# Fitting a nanobody to a YgiT-type zinc finger protein

A binder for this site on the YgiT-type zinc finger domain-containing protein from Bacteroidota faced a mixed chemical problem. Hydrophobic side chains lay beside charged residues and exposed backbone, so covering the nonpolar surface risked cutting polar groups off from water.

Target sequence: MTCLICKSGTYKAGKVTVKLERGSSIVLIKETPAEVCDTCGNYLLDQKTTRAVLKHAKNSFKSGAELEVSKMILA

Starting nanobody sequence: QLQLVESGGGLVQAGGSMRLSCAASRNIGLDYMGWHRQAPGKQRELVAKIFIDTTTYADSVKGRFTISRDNTKNTVYLQMNSLKVEDTAVYYCAARIFNADTAYWGQGTQVTVSS

Modelled complex:
Amino acid sequence: MTCLICKSGTYKAGKVTVKLERGSSIVLIKETPAEVCDTCGNYLLDQKTTRAVLKHAKNSFKSGAELEVSKMILA
Amino acid sequence: QLQLVESGGGLVQAGGSMRLSCAASRNIGLDYMGWHRQAPGKQRELVAKIFIDTTTYADSVKGRFTISRDNTKNTVYLQMNSLKVEDTAVYYCAARIFNADTAYWGQGTQVTVSS
């Protein structure tokens, strides 16, 4: 599929570190499955992965940590 | 080719309620969804946005409008209560692919509040 951002590259299966920030809190979720543009590095998550990312980030932000680094775990 | 499709707009009397919906055309991850509006002769302004569980509202709509998001469908809603004539505008859905520099925009839906 042609990249939705740069319109030039092609998405390839890969893994990314998703970064989410809220206030002074940062969450890094390593090894997240994604489609990655081979030209600009933009990535797409599917809906299952997106729900996992958002749920994890919400829980991490509630814990009050300034920085959390974890690996993606999909059920 | 990501498209955002708004629905639910129309004519409503002042004091009434209306619910707007916006759905993305692809099942891809969006980190932010929100609503903007543009009244005739004015610049487009933020109404509400949701990022994770964090919501942000324009001061003019706080306590009257509620944004919510259904992550299973890539759908965002705007519940508008206690509507005023000043809320008359074209309402635009906006969404962003994770960590992208730009947002996608819908075509807009007209909301008209009559006295």
């Amino acid at each position: 599929m042609t990249c939705l951002i740069c319109k030039s590259g092609t998405y390839k299966a890969g893994k990314v570190t998703v970064k989410l920030e809220r206030g002074s809190s940062i969450v890094l979720i390593k090894e997240t499955p994604a489609e990655v543009c081979d030209t600009c590095g933009n990535y797409l998550l599917d809906q299952k992965t997106t729900r996992a990312v958002l749920k994890h980030a919400k829980n991490s932000f509630k814990s009050g940590a300034e920085l959390e680094v974890s690996k993606m775990i999909l059920a | 080719q990501l498209q955002l499709v708004e629905s639910g707009g129309g004519l409503v009397q002042a004091g009434g309620s209306m619910r707007l919906s916006c759905a993305a055309s692809r099942n891809i991850g969006l980190d932010y969804m929100g609503w903007h509006r543009q009244a005739p002769g004015k610049q487009r302004e933020l109404v509400a946005k949701i990022f994770i569980d964090t919501t942000t509202y324009a001061d003019s709509v706080k306590g009257r409008f509620t944004i919510s998001r259904d992550n299973t469908k890539n759908t965002v809603y705007l519940q508008m209560n206690s509507l005023k004539v000043e809320d008359t505008a074209v309402y635009y859905c906006a969404a962003r692919i994770f960590n992208a520099d730009t947002a996608y925009w819908g075509q807009g839906t007209q909301v008209t509040v009559s006295s």

All structures here were predicted, and every binding outcome was computed from them rather than measured. Nanobody residues were numbered sequentially, without an antibody numbering scheme. Each variant was made from, and compared with, the template, meaning the best design up to that point.

## 1. D53R

Binder D53, in CDR2, formed a salt bridge with target R22 and lay against target K58. D53R was predicted to reduce affinity and was set aside. No reliable pose emerged, but the charge reversal probably replaced attraction with repulsion.

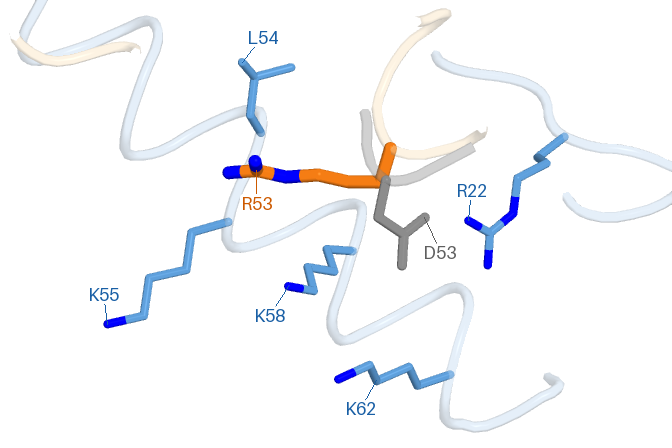
D53R overlaid on the template's pose, with the old side chain gray, the new one orange, and target residues including R22 and K58 blue. The close-ups each come from a single predicted structure, whose polar contacts are dashed; the description keeps to bonds found in a majority of the models.

## 2. F51W and Y104L

Binder F51, in CDR2, touched target L20, while Y104, in CDR3, hydrogen-bonded to the backbone of target L4. The predicted affinity with F51W and Y104L far exceeded that of the starting design, and this variant became the template.

W51 spread across target L20, E21, R22 and F61, whereas L104 had no lasting contact. Binder N27 gained hydrogen bonds to target T50 and the L45 backbone, as binder G29 lost its own to L45. The larger ring plausibly helped by bridging strand and helix, although the two substitutions were not separated.

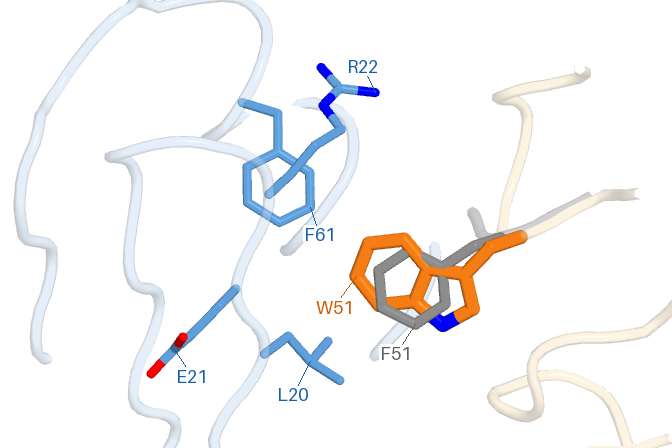
F51W beside target L20, E21, R22 and F61.

## 3. W51R

W51R replaced the binder's indole, which covered target L20, E21, R22 and F61, with a flexible cation. Binding was computed to be greatly weakened, and tryptophan stayed. R51 found no steady partner and the pose shifted, probably reflecting lost ring packing and repulsion from target R22.

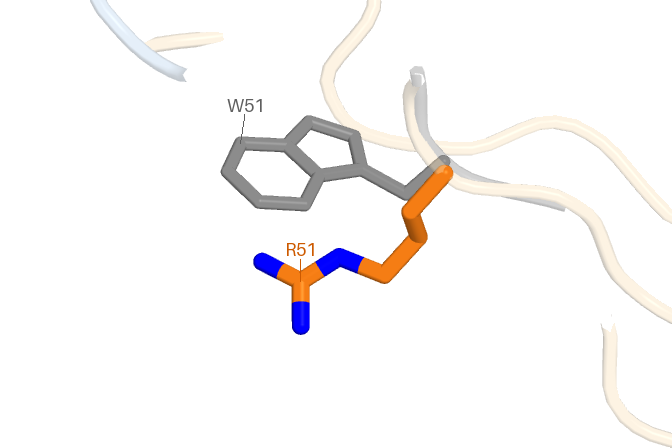
W51R with the template overlaid on the variant's pose and no target residue near enough to draw.

## 4. N99Y

Binder N99, in CDR3, rested against target Y43 and hydrogen-bonded to its backbone and to target N42. By the model's reckoning, N99Y gave a much weaker binder than the template. The variant could not be placed with confidence; tyrosine may have been too bulky for this close polar fit.

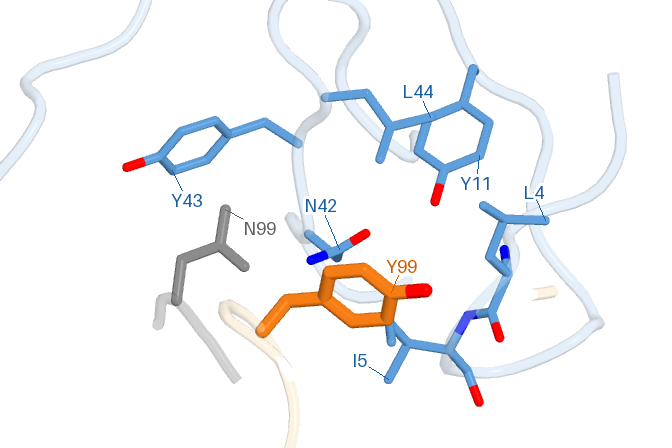
N99Y overlaid on the template's pose, near target N42, Y43 and L44.

## 5. R26Y and L30R

In the binder's CDR1, R26 touched target L4, and L30 met target L20, V53 and L54. Together, R26Y and L30R were predicted to reduce affinity sharply, so the template stood. No dependable pose was found. Burying a charge at position 30 was a plausible cause, but this pair alone could not assign blame.

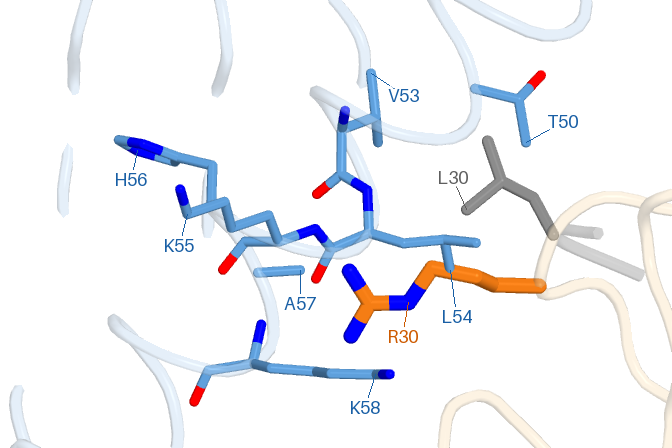
L30R overlaid on the template's pose, near target T50, V53 and L54.

## 6. N27G

Binder N27, in CDR1, hydrogen-bonded to target T50 and the L45 backbone. The modelled affinity conferred by N27G trailed that of the template. G27 made a backbone hydrogen bond with target Q47, and binder G29 regained its bond to target L45, but binder L30 lost its hydrophobic contacts. Asparagine apparently helped hold the loop in position for that packing.

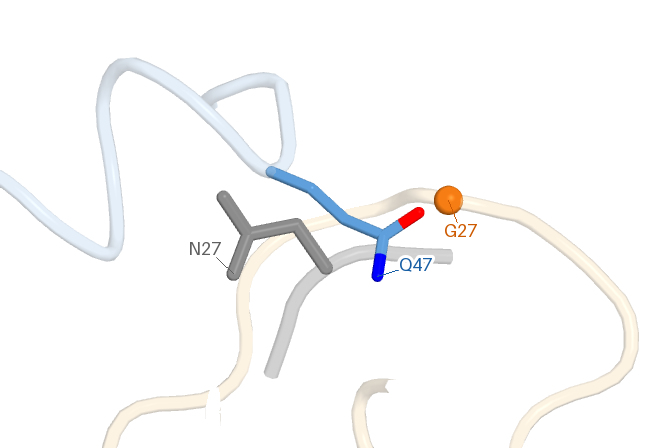
N27G near target Q47, with the template overlaid on the variant's pose.

## 7. G29R

Binder G29, in CDR1, only grazed T50 and L54 on the target helix. For G29R, the computed call was greatly weakened binding relative to the template. The pose was uncertain, though so close an approach to the helix probably left little room for arginine.

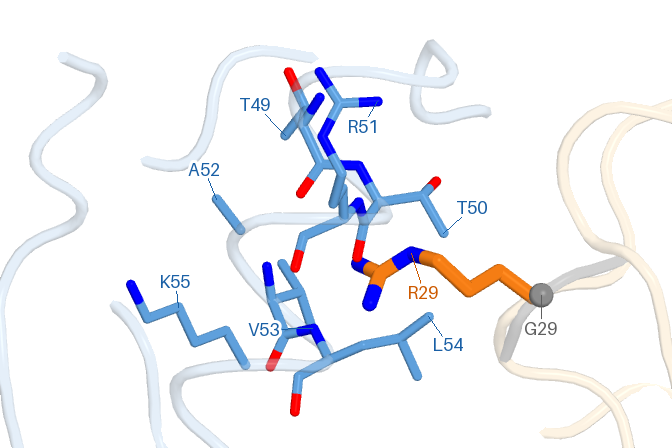
G29R overlaid on the template's pose, near target T50, R51 and L54.

## 8. I97L

Binder I97, in CDR3, had no persistent target contact in the template. The model rated the I97L variant a stronger binder, and it became the template. L97 merely brushed target I5, and binder N99 lost its hydrogen bond to target N42, so the contacts did not explain the gain.

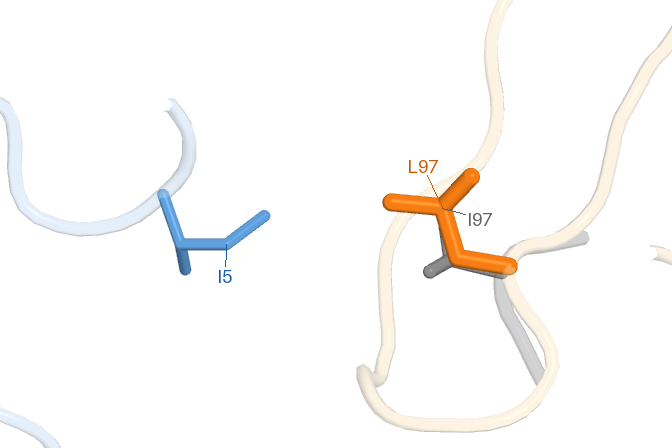
I97L beside target I5.

## 9. N27R

Binder N27 now hydrogen-bonded to target T50 and the backbone of target L45 and D46. N27R was classed as strongly affinity-reducing in the prediction and was dropped. No trustworthy pose resulted. Arginine was probably too long to reproduce the short amide's hydrogen bonds.

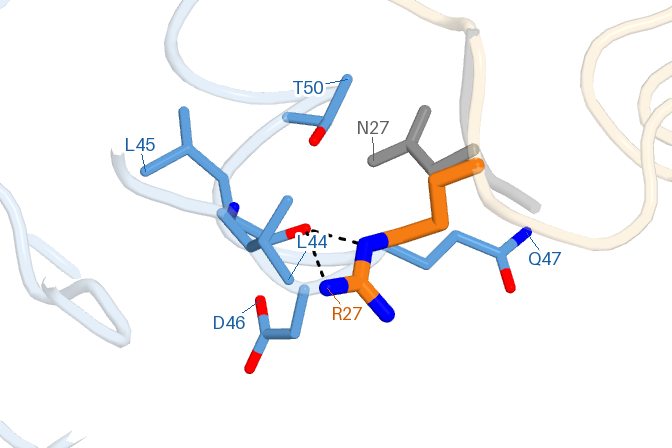
N27R beside target L45, D46, Q47 and T50.

## 10. L30I

Binder L30 sat against V53 and L54 on the target helix. The affinity expected from L30I fell far below the template's. I30 only skimmed target T50 and L54, and binder N27 lost its bond to target D46. Branching nearer the backbone seemingly kept this equally hydrophobic isomer from reaching the same surface.

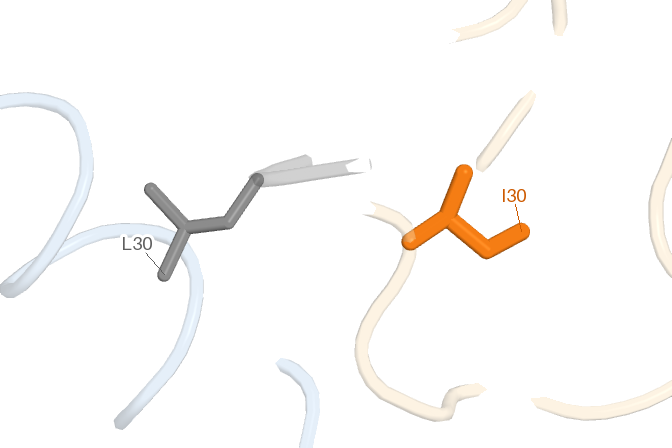
L30I with the template overlaid on the variant's pose and no target residue near enough to draw.

## 11. R26Y

Binder R26, which leaned on target L4, was now changed to tyrosine alone. Predicted binding improved, and R26Y joined the template. Y26 held no steady contact, but binder framework residue L2 settled against target L4, while binder N27 lost its bond to target D46. Any benefit was therefore probably indirect. The result also pointed to L30R as the liability in variant 5.

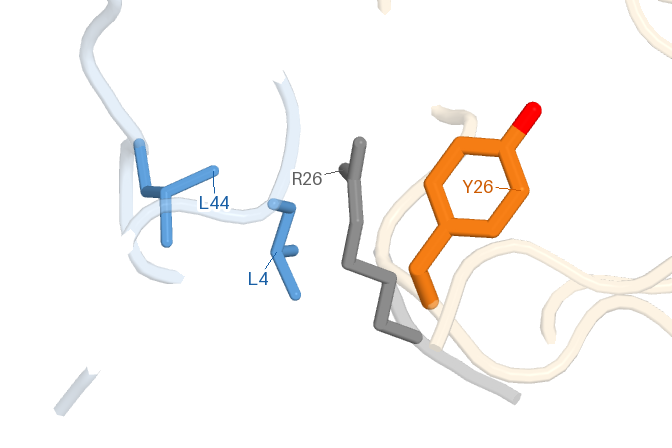
R26Y beside target L4 and L44.

## 12. N27D and I52L

Binder N27 hydrogen-bonded to target T50 and the L45 backbone, while I52, in CDR2, contacted target L54 and K58. By the model's reckoning, the variant carrying N27D and I52L bound far more weakly than the template. Its pose was unresolved. Aspartate lacks the amide's hydrogen-bond donor, and leucine differs from isoleucine in shape, so either or both could have been responsible.

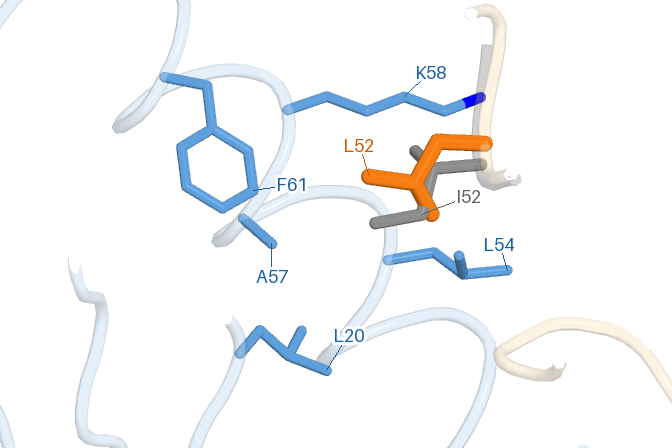
I52L beside target L20, L54, K58 and F61.

## 13. W51Y

Binder W51 still spanned target L20, E21, R22 and F61. W51Y was predicted to lower affinity and was not kept. Y51 hydrogen-bonded to the backbone of target E21 but lost the broad packing, suggesting that a polar bond could not compensate for the smaller ring.

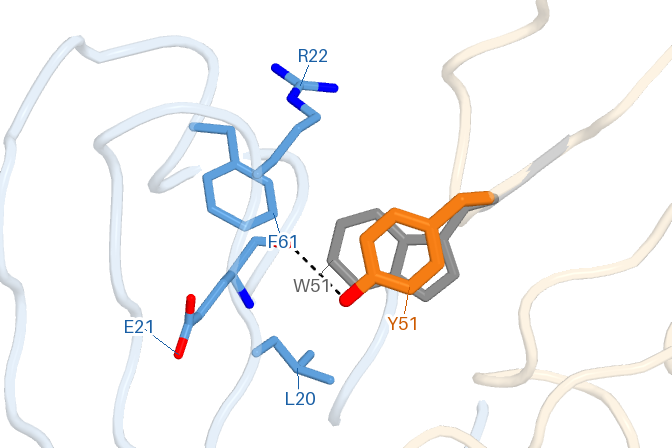
W51Y beside target L20, E21, R22 and F61.

## 14. A100P

Binder A100, in CDR3, touched target I5. The computed affinity with A100P lagged far behind the template's. P100 contacted target I5 and N42, but binder F98 lost its packing against target Y43, and binder N99 lost its bond to that residue's backbone. The rigid proline probably distorted the loop at its neighbours' expense.

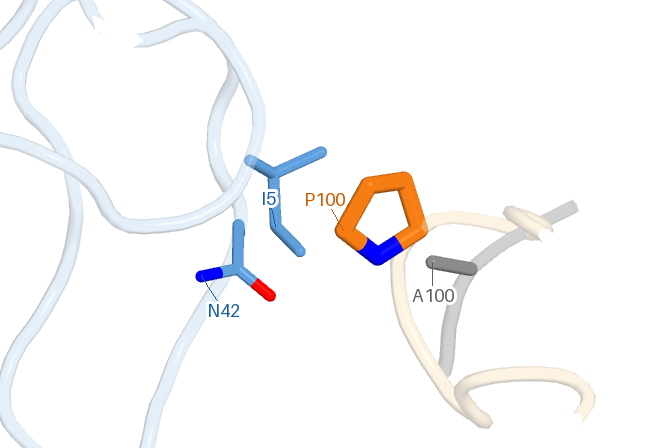
A100P beside target I5 and N42.

## 15. L30A

L30A shortened the binder leucine that lay against target V53 and L54. The modelled call was greatly weakened binding relative to the template. A30 scarcely reached target T50 and L54, and binder N27 lost its hydrogen bonds, although binder I28 and G29 regained earlier contacts. As with isoleucine, the loop seemed to need leucine's reach.

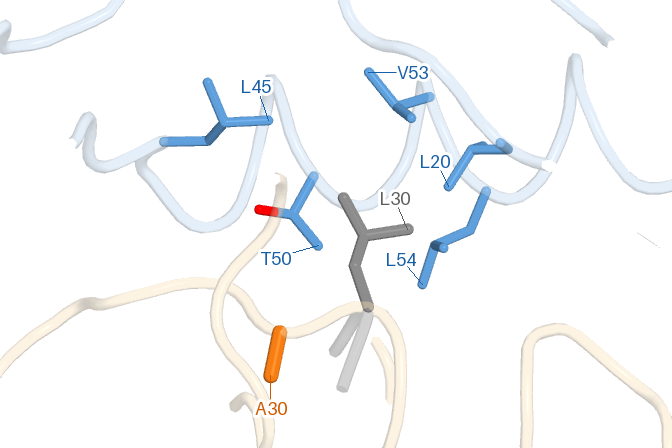
L30A beside target T50, V53 and L54.

## 16. T54S

Binder T54, in CDR2, hydrogen-bonded to target R22. The model judged the T54S variant about as good a binder as the template, which was retained. S54 made only glancing contact with R22, implying that the hydrogen bond contributed little.

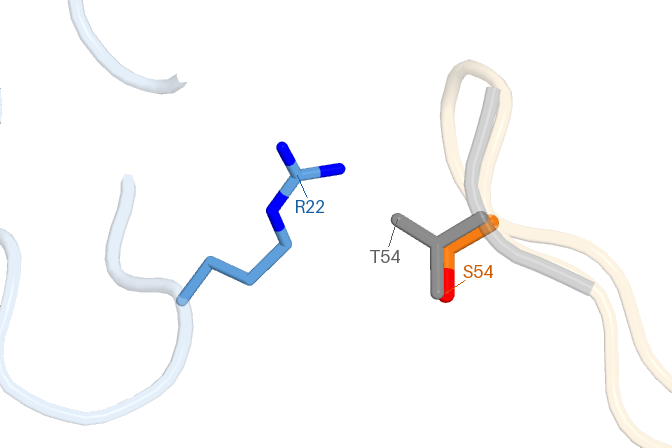
T54S beside target R22.

## 17. G29N

G29N added a side chain where the binder lightly touched target T50 and L54. The substitution was predicted to be affinity-reducing, and glycine remained. N29 packed against target T50, but binder framework residue N71 lost its backbone hydrogen bond to target Q47. Like arginine, asparagine may have crowded the helix, though less severely.

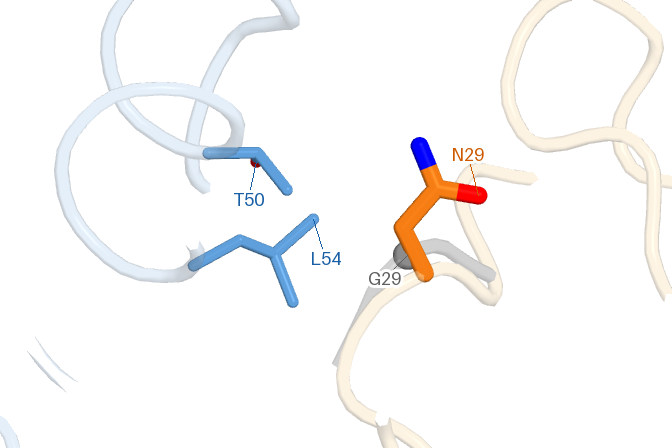
G29N beside target T50 and L54.

## 18. W51D

W51D put a small acid in place of the binder ring covering target L20, E21, R22 and F61. Its predicted affinity fell far short of the template's. D51 formed a salt bridge with target R22, but the ring's packing disappeared, as did the bond from binder N71 to target Q47. Surface coverage appeared to matter more here than charge pairing.

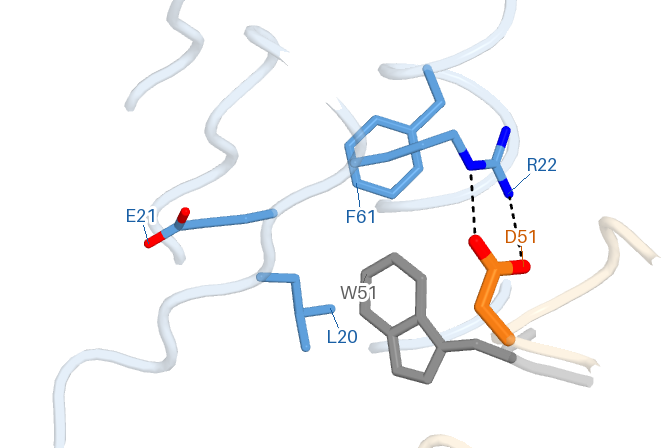
W51D beside target L20, E21, R22 and F61.

## What the predictions favored

The best design was variant 11, carrying R26Y, F51W, I97L and Y104L. Its interface was modelled with confidence, and it was predicted to bind far better than the starting nanobody.

Final sequence: QLQLVESGGGLVQAGGSMRLSCAASYNIGLDYMGWHRQAPGKQRELVAKIWIDTTTYADSVKGRFTISRDNTKNTVYLQMNSLKVEDTAVYYCAARLFNADTALWGQGTQVTVSS

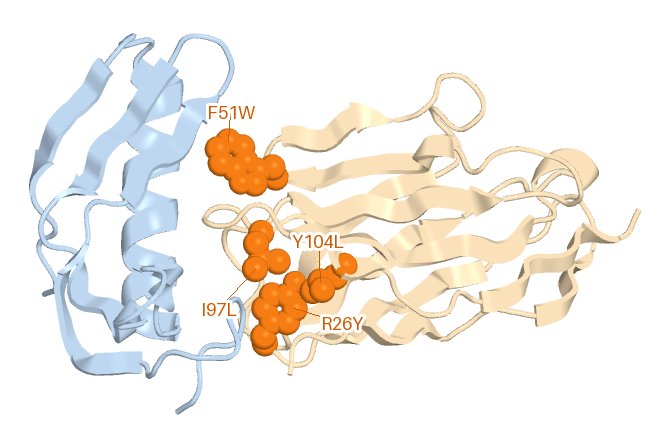
The final complex, with the target pale blue, the binder pale orange, and side chains that differ from the start as orange spheres.

The predictions favored closely fitted hydrophobic side chains on the binder: tryptophan at 51 across target L20, E21, R22 and F61, and leucine at 30 against target V53 and L54. Binder I52 and F98 added packing, although neither was varied alone. Tyrosine at 26 and leucine at 97 were preferred despite little direct contact.

Around that packing, the model favored short polar side chains: asparagine at 27 for target T50 and the L45 backbone, asparagine at 99 for the target Y43 backbone, and aspartate at 53 facing target R22. Binder position 54 accepted threonine or serine, while position 29 did best as glycine.

The predictions argued against arginine at binder positions 27, 29, 51, 53 and probably 30, a bulky ring at 99, and proline at 100. They also disfavored shortening or reshaping L30, or trading the broad surface of W51 for a hydrogen bond or salt bridge.